Scientist: How does a nanobody hold on to a surface of exposed strands and loops where acidic side chains sit among valines? It has to satisfy backbone groups, accommodate charge and cover hydrophobic patches together. The target is a bacterial cupin domain-containing protein.

The target sequence is: MQTASKHLDELEWDRWPLDQVALRGKAEWKELLGSGSGCQNDMTMGVVRIRQGESLEPHYHAQPETYFTLSGRGTVTIEDVVHEVEPGRMLFIPGNARHQINNVDEADLMILYVFAISDFGKVKYHF

The starting nanobody is: QVQLQESGGGLVQPGGSLRLSCAASGFTFSEYEMYWVRQAPEKGLEWVSTIKPKSGNTFYKDSVKGRFTVSRDNAKNTLYLQMNSLKPEDAAQYYCAKTQKVGSRRVITTDSRGQGTQVTVSS

This is the structural model for those sequences.
Amino acid sequence: MQTASKHLDELEWDRWPLDQVALRGKAEWKELLGSGSGCQNDMTMGVVRIRQGESLEPHYHAQPETYFTLSGRGTVTIEDVVHEVEPGRMLFIPGNARHQINNVDEADLMILYVFAISDFGKVKYHF
Amino acid sequence: QVQLQESGGGLVQPGGSLRLSCAASGFTFSEYEMYWVRQAPEKGLEWVSTIKPKSGNTFYKDSVKGRFTVSRDNAKNTLYLQMNSLKPEDAAQYYCAKTQKVGSRRVITTDSRGQGTQVTVSS
């Protein structure tokens, strides 16, 4: 069993392929813990960034997910309920619940996400 | 009790314009952040724009920025959405909404939005 340590600034932002942006939105993310890390993690963790006016479009996946807002303000809609989020706000998203993220304010919206699955590549997104 | 009534929807050609209105009652309209959200068939609820109560600052989903303008008239308890350069992807049921507090959360539910008004864009 190995320890792992990463600083957000050591990573590059990942994005959806350009031909999928219209469907999926312009969300960017940095995987802090997940596949290819060289450790037994039992979870996937990263940070998603949504810029002003941008979104992660409505989608669902089988795995439950937890969001924790690091900075900025926005909304996370789960099914037909819109939840305001602000720094320090935790939001648990049940498996297969349709959800989306919107940045409704000026500053970048930064959210820590966590899945209880060791390989992010195994999370199948349905848009 | 909170009442929101949207109007101004209709059928328009691509590139056309519509102005939506939302009459509000049953709460102190001037003190609430107001939202426009929309829903197309078989899709979830999508945020469109937000207007702050005191500053009047406005925010827009990127896909409508530059084409839509949200405004409010606090004396008339009315929220507006001016929609220009309409595209087929803008076709949806449009709702005005406010948040409500449920426990420690601020949320929008069916009790805090109107019945909606339909916008249809013909191709």
């Amino acid at each position: 069993m190995q320890t792992a340590s990463k600083h957000l600034d050591e990573l590059e932002w990942d994005r959806w392929p350009l031909d999928q942006v219209a469907l999926r939105g312009k969300a960017e993310w940095k995987e802090l813990l997940g596949s290819g890390s060289g450790c037994q993690n039992d979870m996937t963790m990263g940070v998603v960034r949504i810029r002003q006016g941008e979104s992660l479009e409505p989608h669902y996946h089988a795995q439950p997910e937890t969001y924790f807002t690091l900075s900025g303000r926005g909304t996370v809609t789960i099914e037909d309920v819109v939840h305001e989020v602000e720094p320090g706000r935790m939001l648990f998203i049940p498996g297969n619940a349709r959800h989306q993220i919107n940045n409704v304010d000026e500053a970048d919206l930064m959210i820590l996400y966590v899945f209880a699955i060791s390989d992010f590549g195994k999370v199948k997104y349905h848009f | 009790q909170v009442q929101l009534q949207e109007s101004g929807g209709g059928l328009v050609q691509p590139g056309g314009s519509l102005r939506l209105s939302c009459a509000a009652s049953g709460f102190t309209f001037s003190e609430y952040e107001m939202y426009w959200v929309r829903q197309a068939p078989e899709k979830g609820l999508e945020w469109v724009s937000t207007i702050k109560p005191k500053s009047g600052n406005t925010f827009y989903k990127d896909s409508v920025k530059g084409r839509f303008t949200v405004s409010r008239d606090n004396a008339k308890n009315t929220l507006y959405l001016q929609m220009n350069s309409l595209k087929p992807e803008d076709a949806a049921q449009y709702y005005c909404a406010k948040t409500q507090k449920v426990g420690s959360r601020r949320v929008i539910t069916t009790d805090s939005r109107g019945q909606g008004t339909q916008v249809t864009v013909s191709s």

Colleague: The structures and outcomes here all come from computation, with no assay behind them. Numbering runs sequentially along each chain, not by an antibody scheme. The binder's CDR3 lies along the target strand from Val81 to Glu84, while CDR2 and part of the framework meet the region around target Val104. Each mutant is compared with the parent sequence, meaning the best design so far.

Scientist: Binder Ile108 in CDR3 rests against target Val82, and their backbones share a hydrogen bond. Would you estimate that I108L improves, impairs or maintains binding?

Colleague: It likely impairs binding severely. The prediction finds no reliable bound arrangement, so there are no new contacts to read. Isoleucine branches at its beta carbon and favors an extended backbone, so it may support this strand pairing better than leucine.

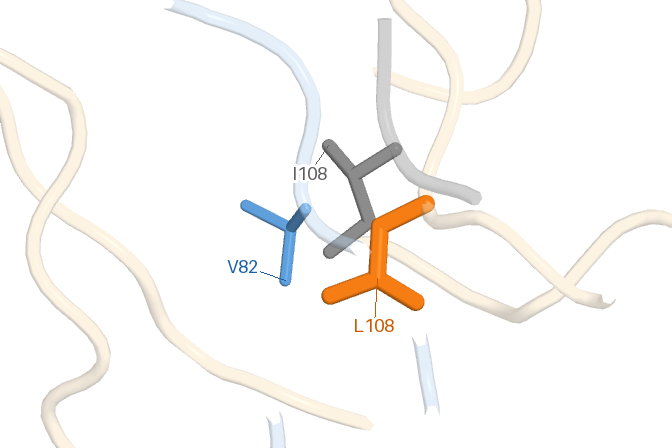
The I108L change beside target Val82, with the old side chain gray, the new one orange and target residues blue. Each close-up shows one of several predicted models, with close polar atoms joined by dashes; the discussion ignores those that don't recur across predictions.

Scientist: Binder Arg105, also in CDR3, hydrogen-bonds to target His83. After R105K, does binding go down?

Colleague: Yes, predicted binding falls sharply, and the complex cannot be placed with confidence. Lysine keeps the positive charge, so charge alone does not seem to be what this position needs. The contacts explain little beyond that.

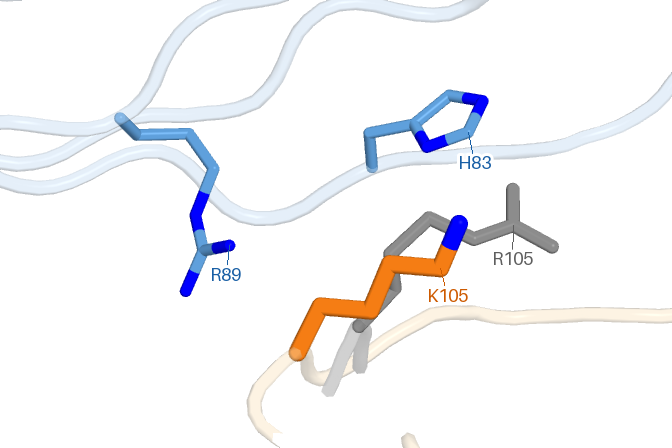
The R105K change with target His83 and Arg89.

Scientist: How would T99A change engagement? The binder's Thr99, in CDR3, sits against target Glu84.

Colleague: It is predicted to strengthen engagement, and this mutant becomes the parent sequence. Ala99 still touches Glu84. Binder Tyr35 gains packing against that glutamate and binder Trp47 against target Gly53, although binder Asp62 loses its salt bridge to target Lys26. A smaller side chain may let the surfaces settle closer.

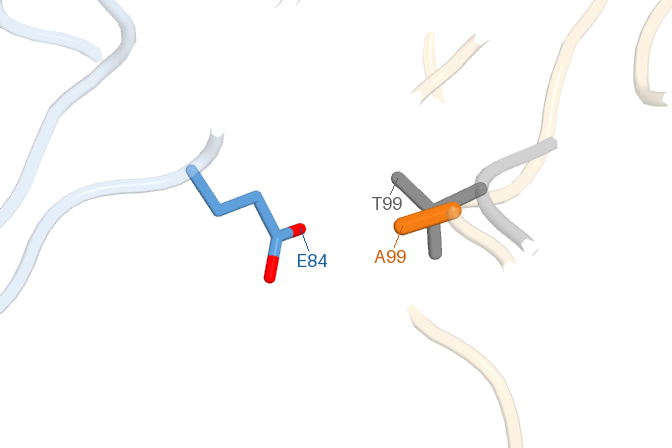
The T99A change next to target Glu84.

Scientist: Binder Lys52 in CDR2 forms a salt bridge with target Asp105 and lies near the like charge of target Arg73. What is your estimate for K52R?

Colleague: It likely impairs binding greatly, with no convincing complex modelled. Arginine's broader guanidinium group may fit poorly between those opposite charges.

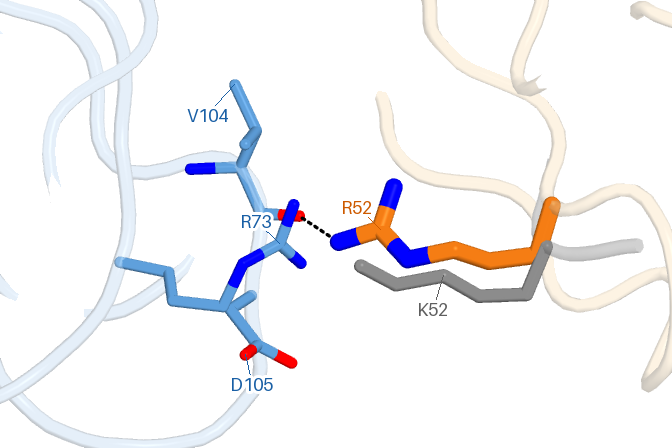
The K52R change with target Arg73, Val104 and Asp105.

Scientist: Take R105D with I108D, replacing the binder's hydrogen-bond partner for target His83 and its hydrophobic contact with target Val82. Does binding drop?

Colleague: Yes, it is expected to drop steeply, and no dependable placement emerges. Aspartate is a poor cover for valine, and two new negative charges near target Glu84 could be repelled. Their separate effects are unknown.

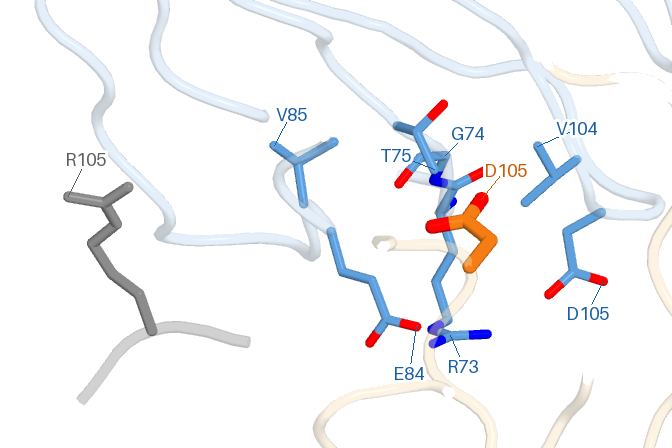
The R105D change, with the mutant laid onto the parent's pose, near target Arg73, Thr75, Glu84 and Val85.

Scientist: In CDR3, binder Ser104 has a backbone hydrogen bond with target Arg89. Binder Arg106 meets target Glu84 through backbone pairing, packing and a salt bridge. How would S104T with R106G affect engagement?

Colleague: Computed engagement is much weaker, with no trustworthy bound structure. Glycine removes the side-chain contacts and may loosen the loop, while threonine adds a branch near the backbone. Either could contribute.

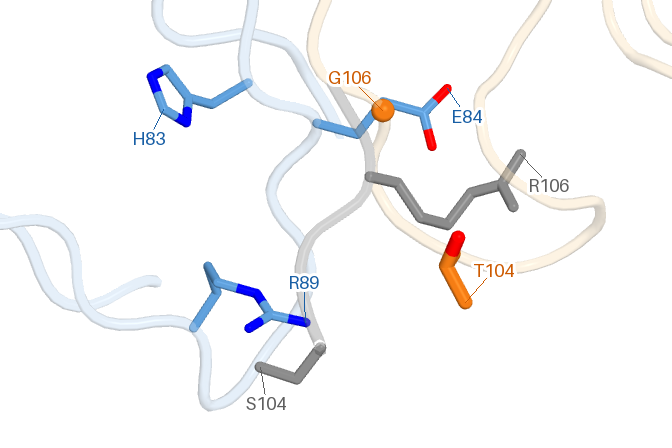
The S104T and R106G changes, laid onto the parent's pose, with target His83, Glu84 and Arg89.

Scientist: Binder Glu33 in CDR1 forms a salt bridge with target Arg73, close to the like charge of target Glu84. Binder Val107 in CDR3 lies against target Val81 and His83. Does E33K with V107N improve, impair or maintain binding?

Colleague: It likely impairs binding badly, leaving the docking uncertain. Lysine could repel Arg73, and asparagine puts a polar amide on a hydrophobic contact, but the pair does not show which costs more.

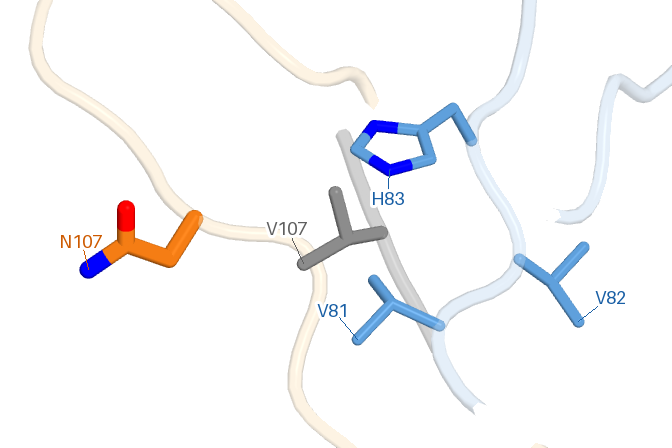
The V107N change, with the mutant laid onto the parent's pose, beside target Val81, Val82 and His83.

Scientist: And V107I alone, at that same contact with target Val81 and His83? Does binding go down?

Colleague: Yes, by a wide margin in the prediction. Binder Ile107 keeps both contacts and also reaches target Val82, so the contacts do not explain the loss. Perhaps the extra carbon crowds the paired strands. Touching more residues need not mean fitting better.

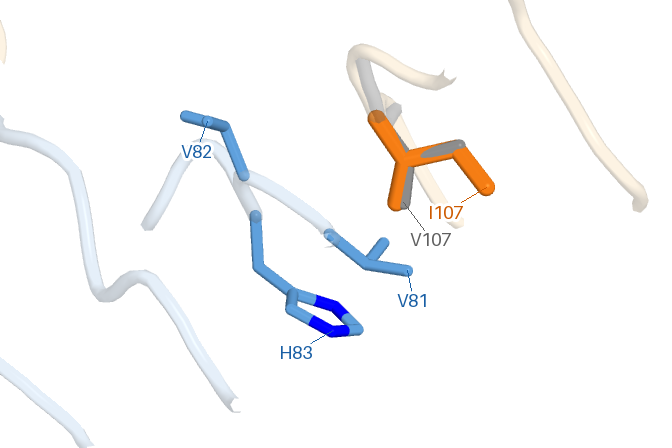
The V107I change with target Val81, Val82 and His83.

Scientist: Back at binder Arg105 and its hydrogen bond to target His83, how would R105S change engagement?

Colleague: It strengthens predicted engagement and joins T99A in the parent sequence. Ser105 gives up the hydrogen bond and only grazes target Arg89, so that bond appears dispensable. Given how lysine fares, a small neutral residue may suit this part of the loop better than a long cation, though that does not explain why arginine beats lysine.

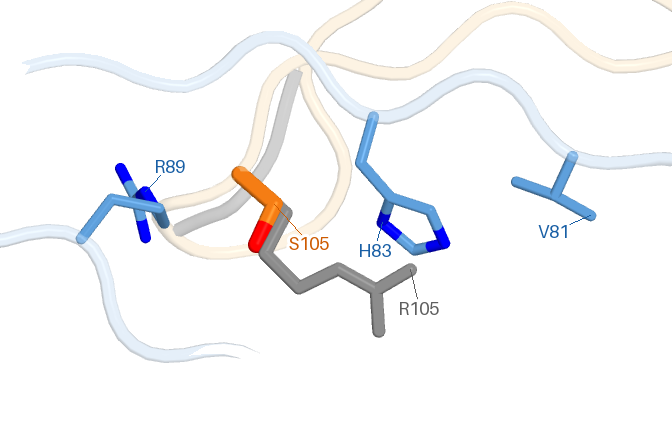
The R105S change with target Val81, His83 and Arg89.

Scientist: Binder Glu33 pairs with target Arg73. Binder Arg106 pairs with target Glu84 and now also lies near Arg73. What do you estimate for E33D with R106L?

Colleague: It likely impairs binding heavily, and no clear binding mode appears. Aspartate shortens one charged side chain and leucine removes the other charge, so both salt bridges may suffer at once.

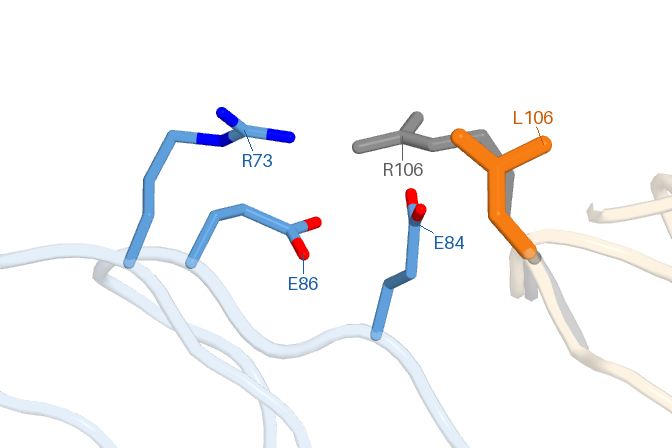
The R106L change with target Arg73, Glu84 and Glu86.

Scientist: Binder Tyr35 in CDR1 presses against and hydrogen-bonds to target Glu84, the partner of binder Arg106. After Y35N with R106K, does binding fall?

Colleague: Yes, modelled binding falls a long way, with no reliable complex. Asparagine probably lacks tyrosine's reach, and lysine cannot reproduce arginine's two-pronged hold on a carboxylate. Neither change is isolated here.

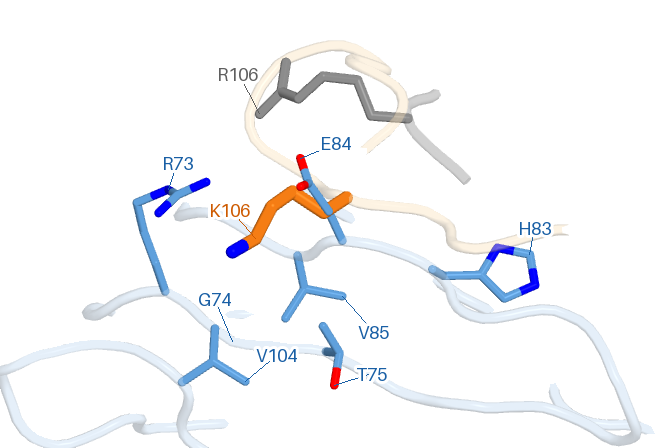
The R106K change, with the mutant laid onto the parent's pose, near target Arg73, Thr75, His83 and Glu84.

Scientist: Binder Phe59 in CDR2 covers target Gln52, Val104, Asp105 and Glu106, while binder Glu33 still sits by target Arg73 and Glu84. How would E33W with F59H alter engagement?

Colleague: Engagement is predicted to strengthen, and both changes enter the parent sequence. Trp33 trades the salt bridge for packing against Asp105. His59 keeps the contacts from Val104 to Glu106 and hydrogen-bonds to Gln52. Binder Glu46 also no longer sits close to target Glu57. Less repulsion between acids and the new contacts could all help, but this mutant cannot divide the credit.

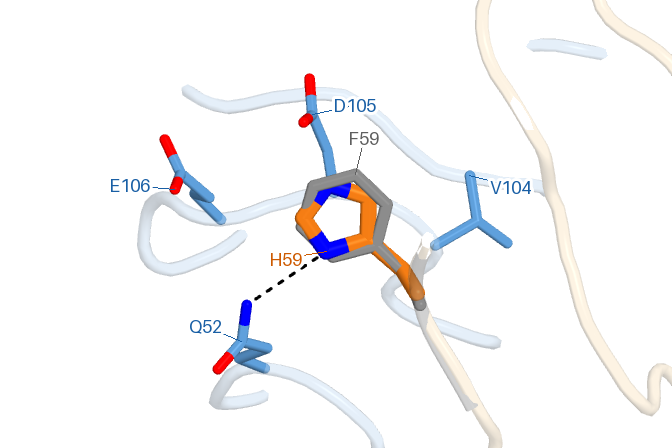
The F59H change with target Gln52, Val104, Asp105 and Glu106.

Scientist: With binder Trp33 resting on target Asp105, does W33S improve, impair or maintain binding?

Colleague: It likely impairs binding. Ser33 makes no consistent contact with the target. Since both residues are neutral, this suggests that tryptophan's large ring contributes something beyond the removal of an acid.

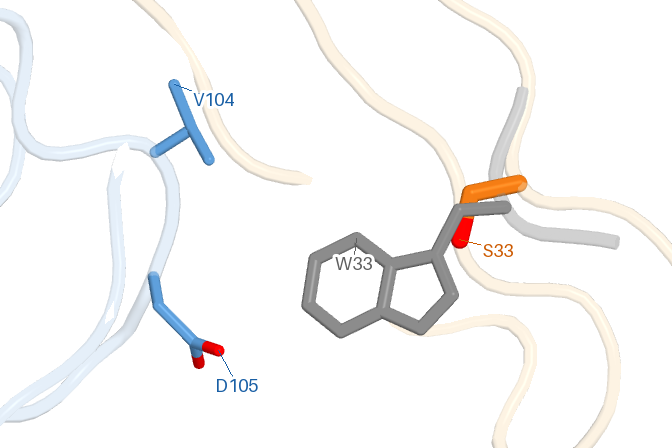
The W33S change with target Val104 and Asp105.

Scientist: Binder Thr50 in CDR2 only brushes target Val104. Does binding go down after T50V?

Colleague: Yes, the predicted loss is large, and the bound position becomes uncertain. So slight a contact does not account for it. Valine swaps a hydroxyl for a methyl, and that hydroxyl may help organize the binder's own surface.

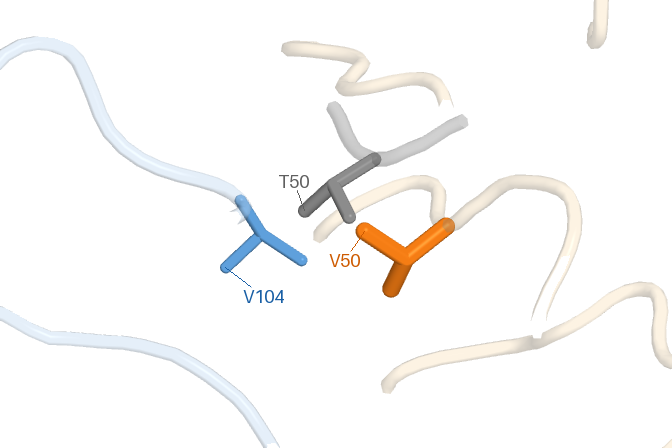
The T50V change beside target Val104.

Scientist: Binder His59 hydrogen-bonds to target Gln52 and lies over target Val104, Asp105 and Glu106. How would H59Y change engagement?

Colleague: It leaves computed engagement about the same, so the parent sequence keeps histidine. Tyr59 packs against all those residues and hydrogen-bonds to Glu106 instead of Gln52. Either polar ring seems able to serve here.

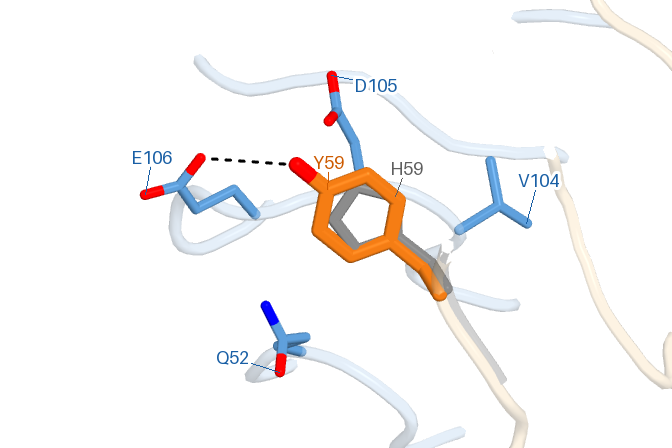
The H59Y change with target Gln52, Val104, Asp105 and Glu106.

Scientist: What is your estimate for R106Y alone? Binder Arg106 has its backbone hydrogen bond, packing and salt bridge with target Glu84.

Colleague: It likely impairs binding severely. Tyr106 preserves the backbone bond and the packing but loses the salt bridge. The missing charge, the bulk of a rigid ring, or both may be responsible.

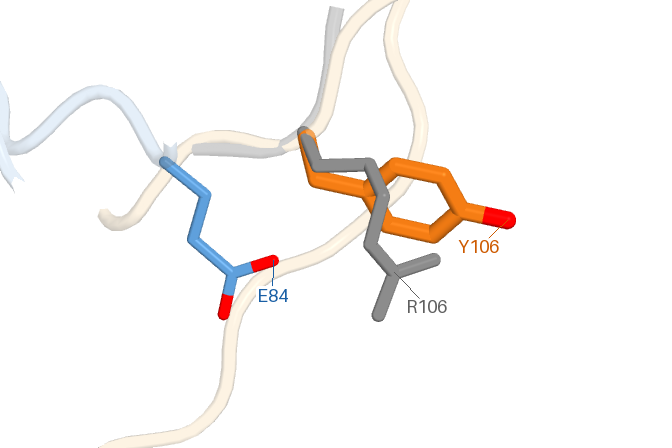
The R106Y change beside target Glu84.

Scientist: Binder Ala99 also touches target Glu84. After A99H, does binding decline?

Colleague: Yes, it is expected to decline. His99 still touches Glu84, so no lost contact explains it. With alanine ahead of both threonine and histidine, the likely reason is limited room.

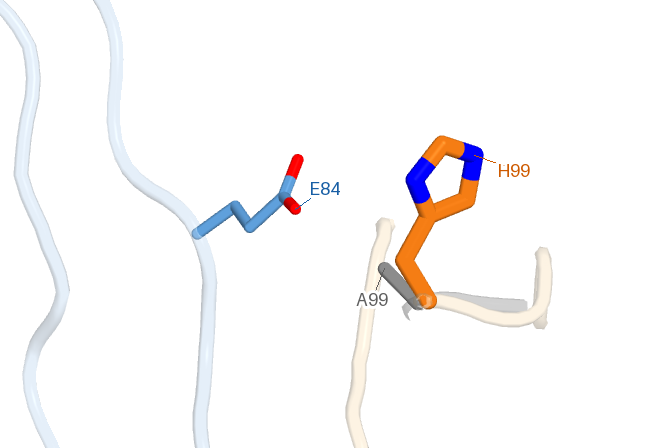
The A99H change beside target Glu84.

Scientist: How would W33N with R106N affect engagement, given that binder Trp33 leans on target Asp105 and binder Arg106 pairs with target Glu84?

Colleague: It weakens predicted engagement. Asn33 makes only a glancing contact with Glu84, and Asn106 keeps the backbone bond and packing without the salt bridge. Either change could cost something. Yet the loss is smaller than with R106Y, which suggests that tyrosine's penalty involves its shape as well as the missing charge.

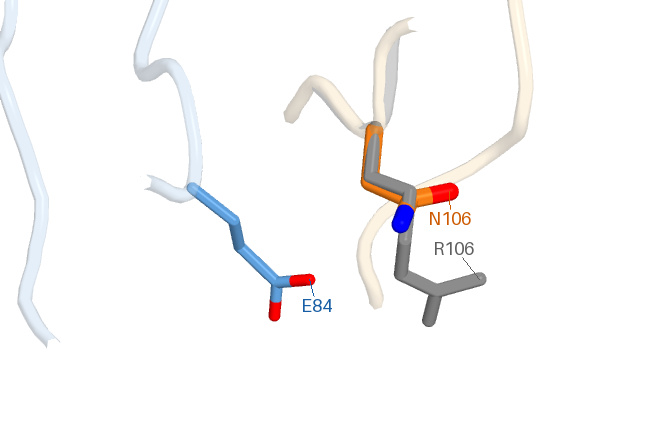
The R106N change beside target Glu84.

Scientist: Which design ranks highest overall?

Colleague: The one carrying E33W, F59H, T99A and R105S. It is predicted to bind far better than the start, and its interface is modelled with confidence.

Its sequence is: QVQLQESGGGLVQPGGSLRLSCAASGFTFSEYWMYWVRQAPEKGLEWVSTIKPKSGNTHYKDSVKGRFTVSRDNAKNTLYLQMNSLKPEDAAQYYCAKAQKVGSSRVITTDSRGQGTQVTVSS

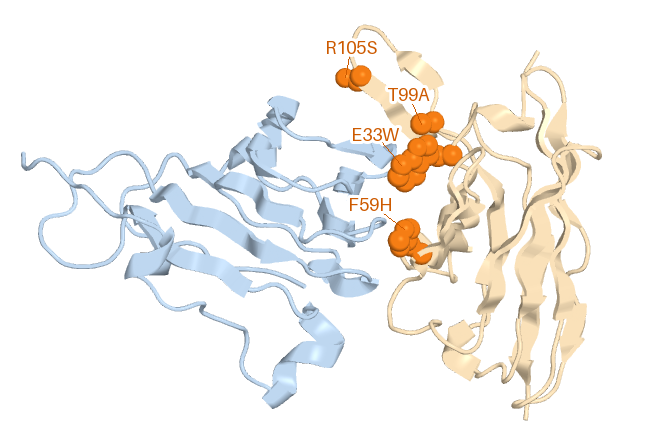
The whole final complex, with the target pale blue, the binder pale orange and side chains that differ from the start as orange spheres.

Scientist: So what does this target want from a binder?

Colleague: The predictions favor a CDR3 that pairs with the target strand, through the backbones of binder Arg106 and Ile108 to target Glu84 and Val82. They prefer beta-branched hydrophobic residues of a particular size there, valine at binder position 107 and isoleucine at 108. Around target Glu84, they favor the binder's Arg106 for charge and Ala99 for its small size, with Tyr35 supplying a hydrogen bond. Small, neutral serine does best of the residues tried at binder position 105.

On the target loop from Val104 to Glu106, the favored binder offers a large ring at 33, a polar ring such as histidine or tyrosine at 59, and Lys52 for target Asp105. Its framework adds packing from Trp47 and a salt bridge from Lys61 to target Glu57, though no mutant tests those.

The predictions argue against bulk at binder position 99, tyrosine at 106 and, less certainly because those changes come in pairs, acids or glycine along the CDR3 strand. They also warn against assuming that similar side chains are interchangeable: I108L, V107I, R105K, K52R and T50V each bring a large predicted loss.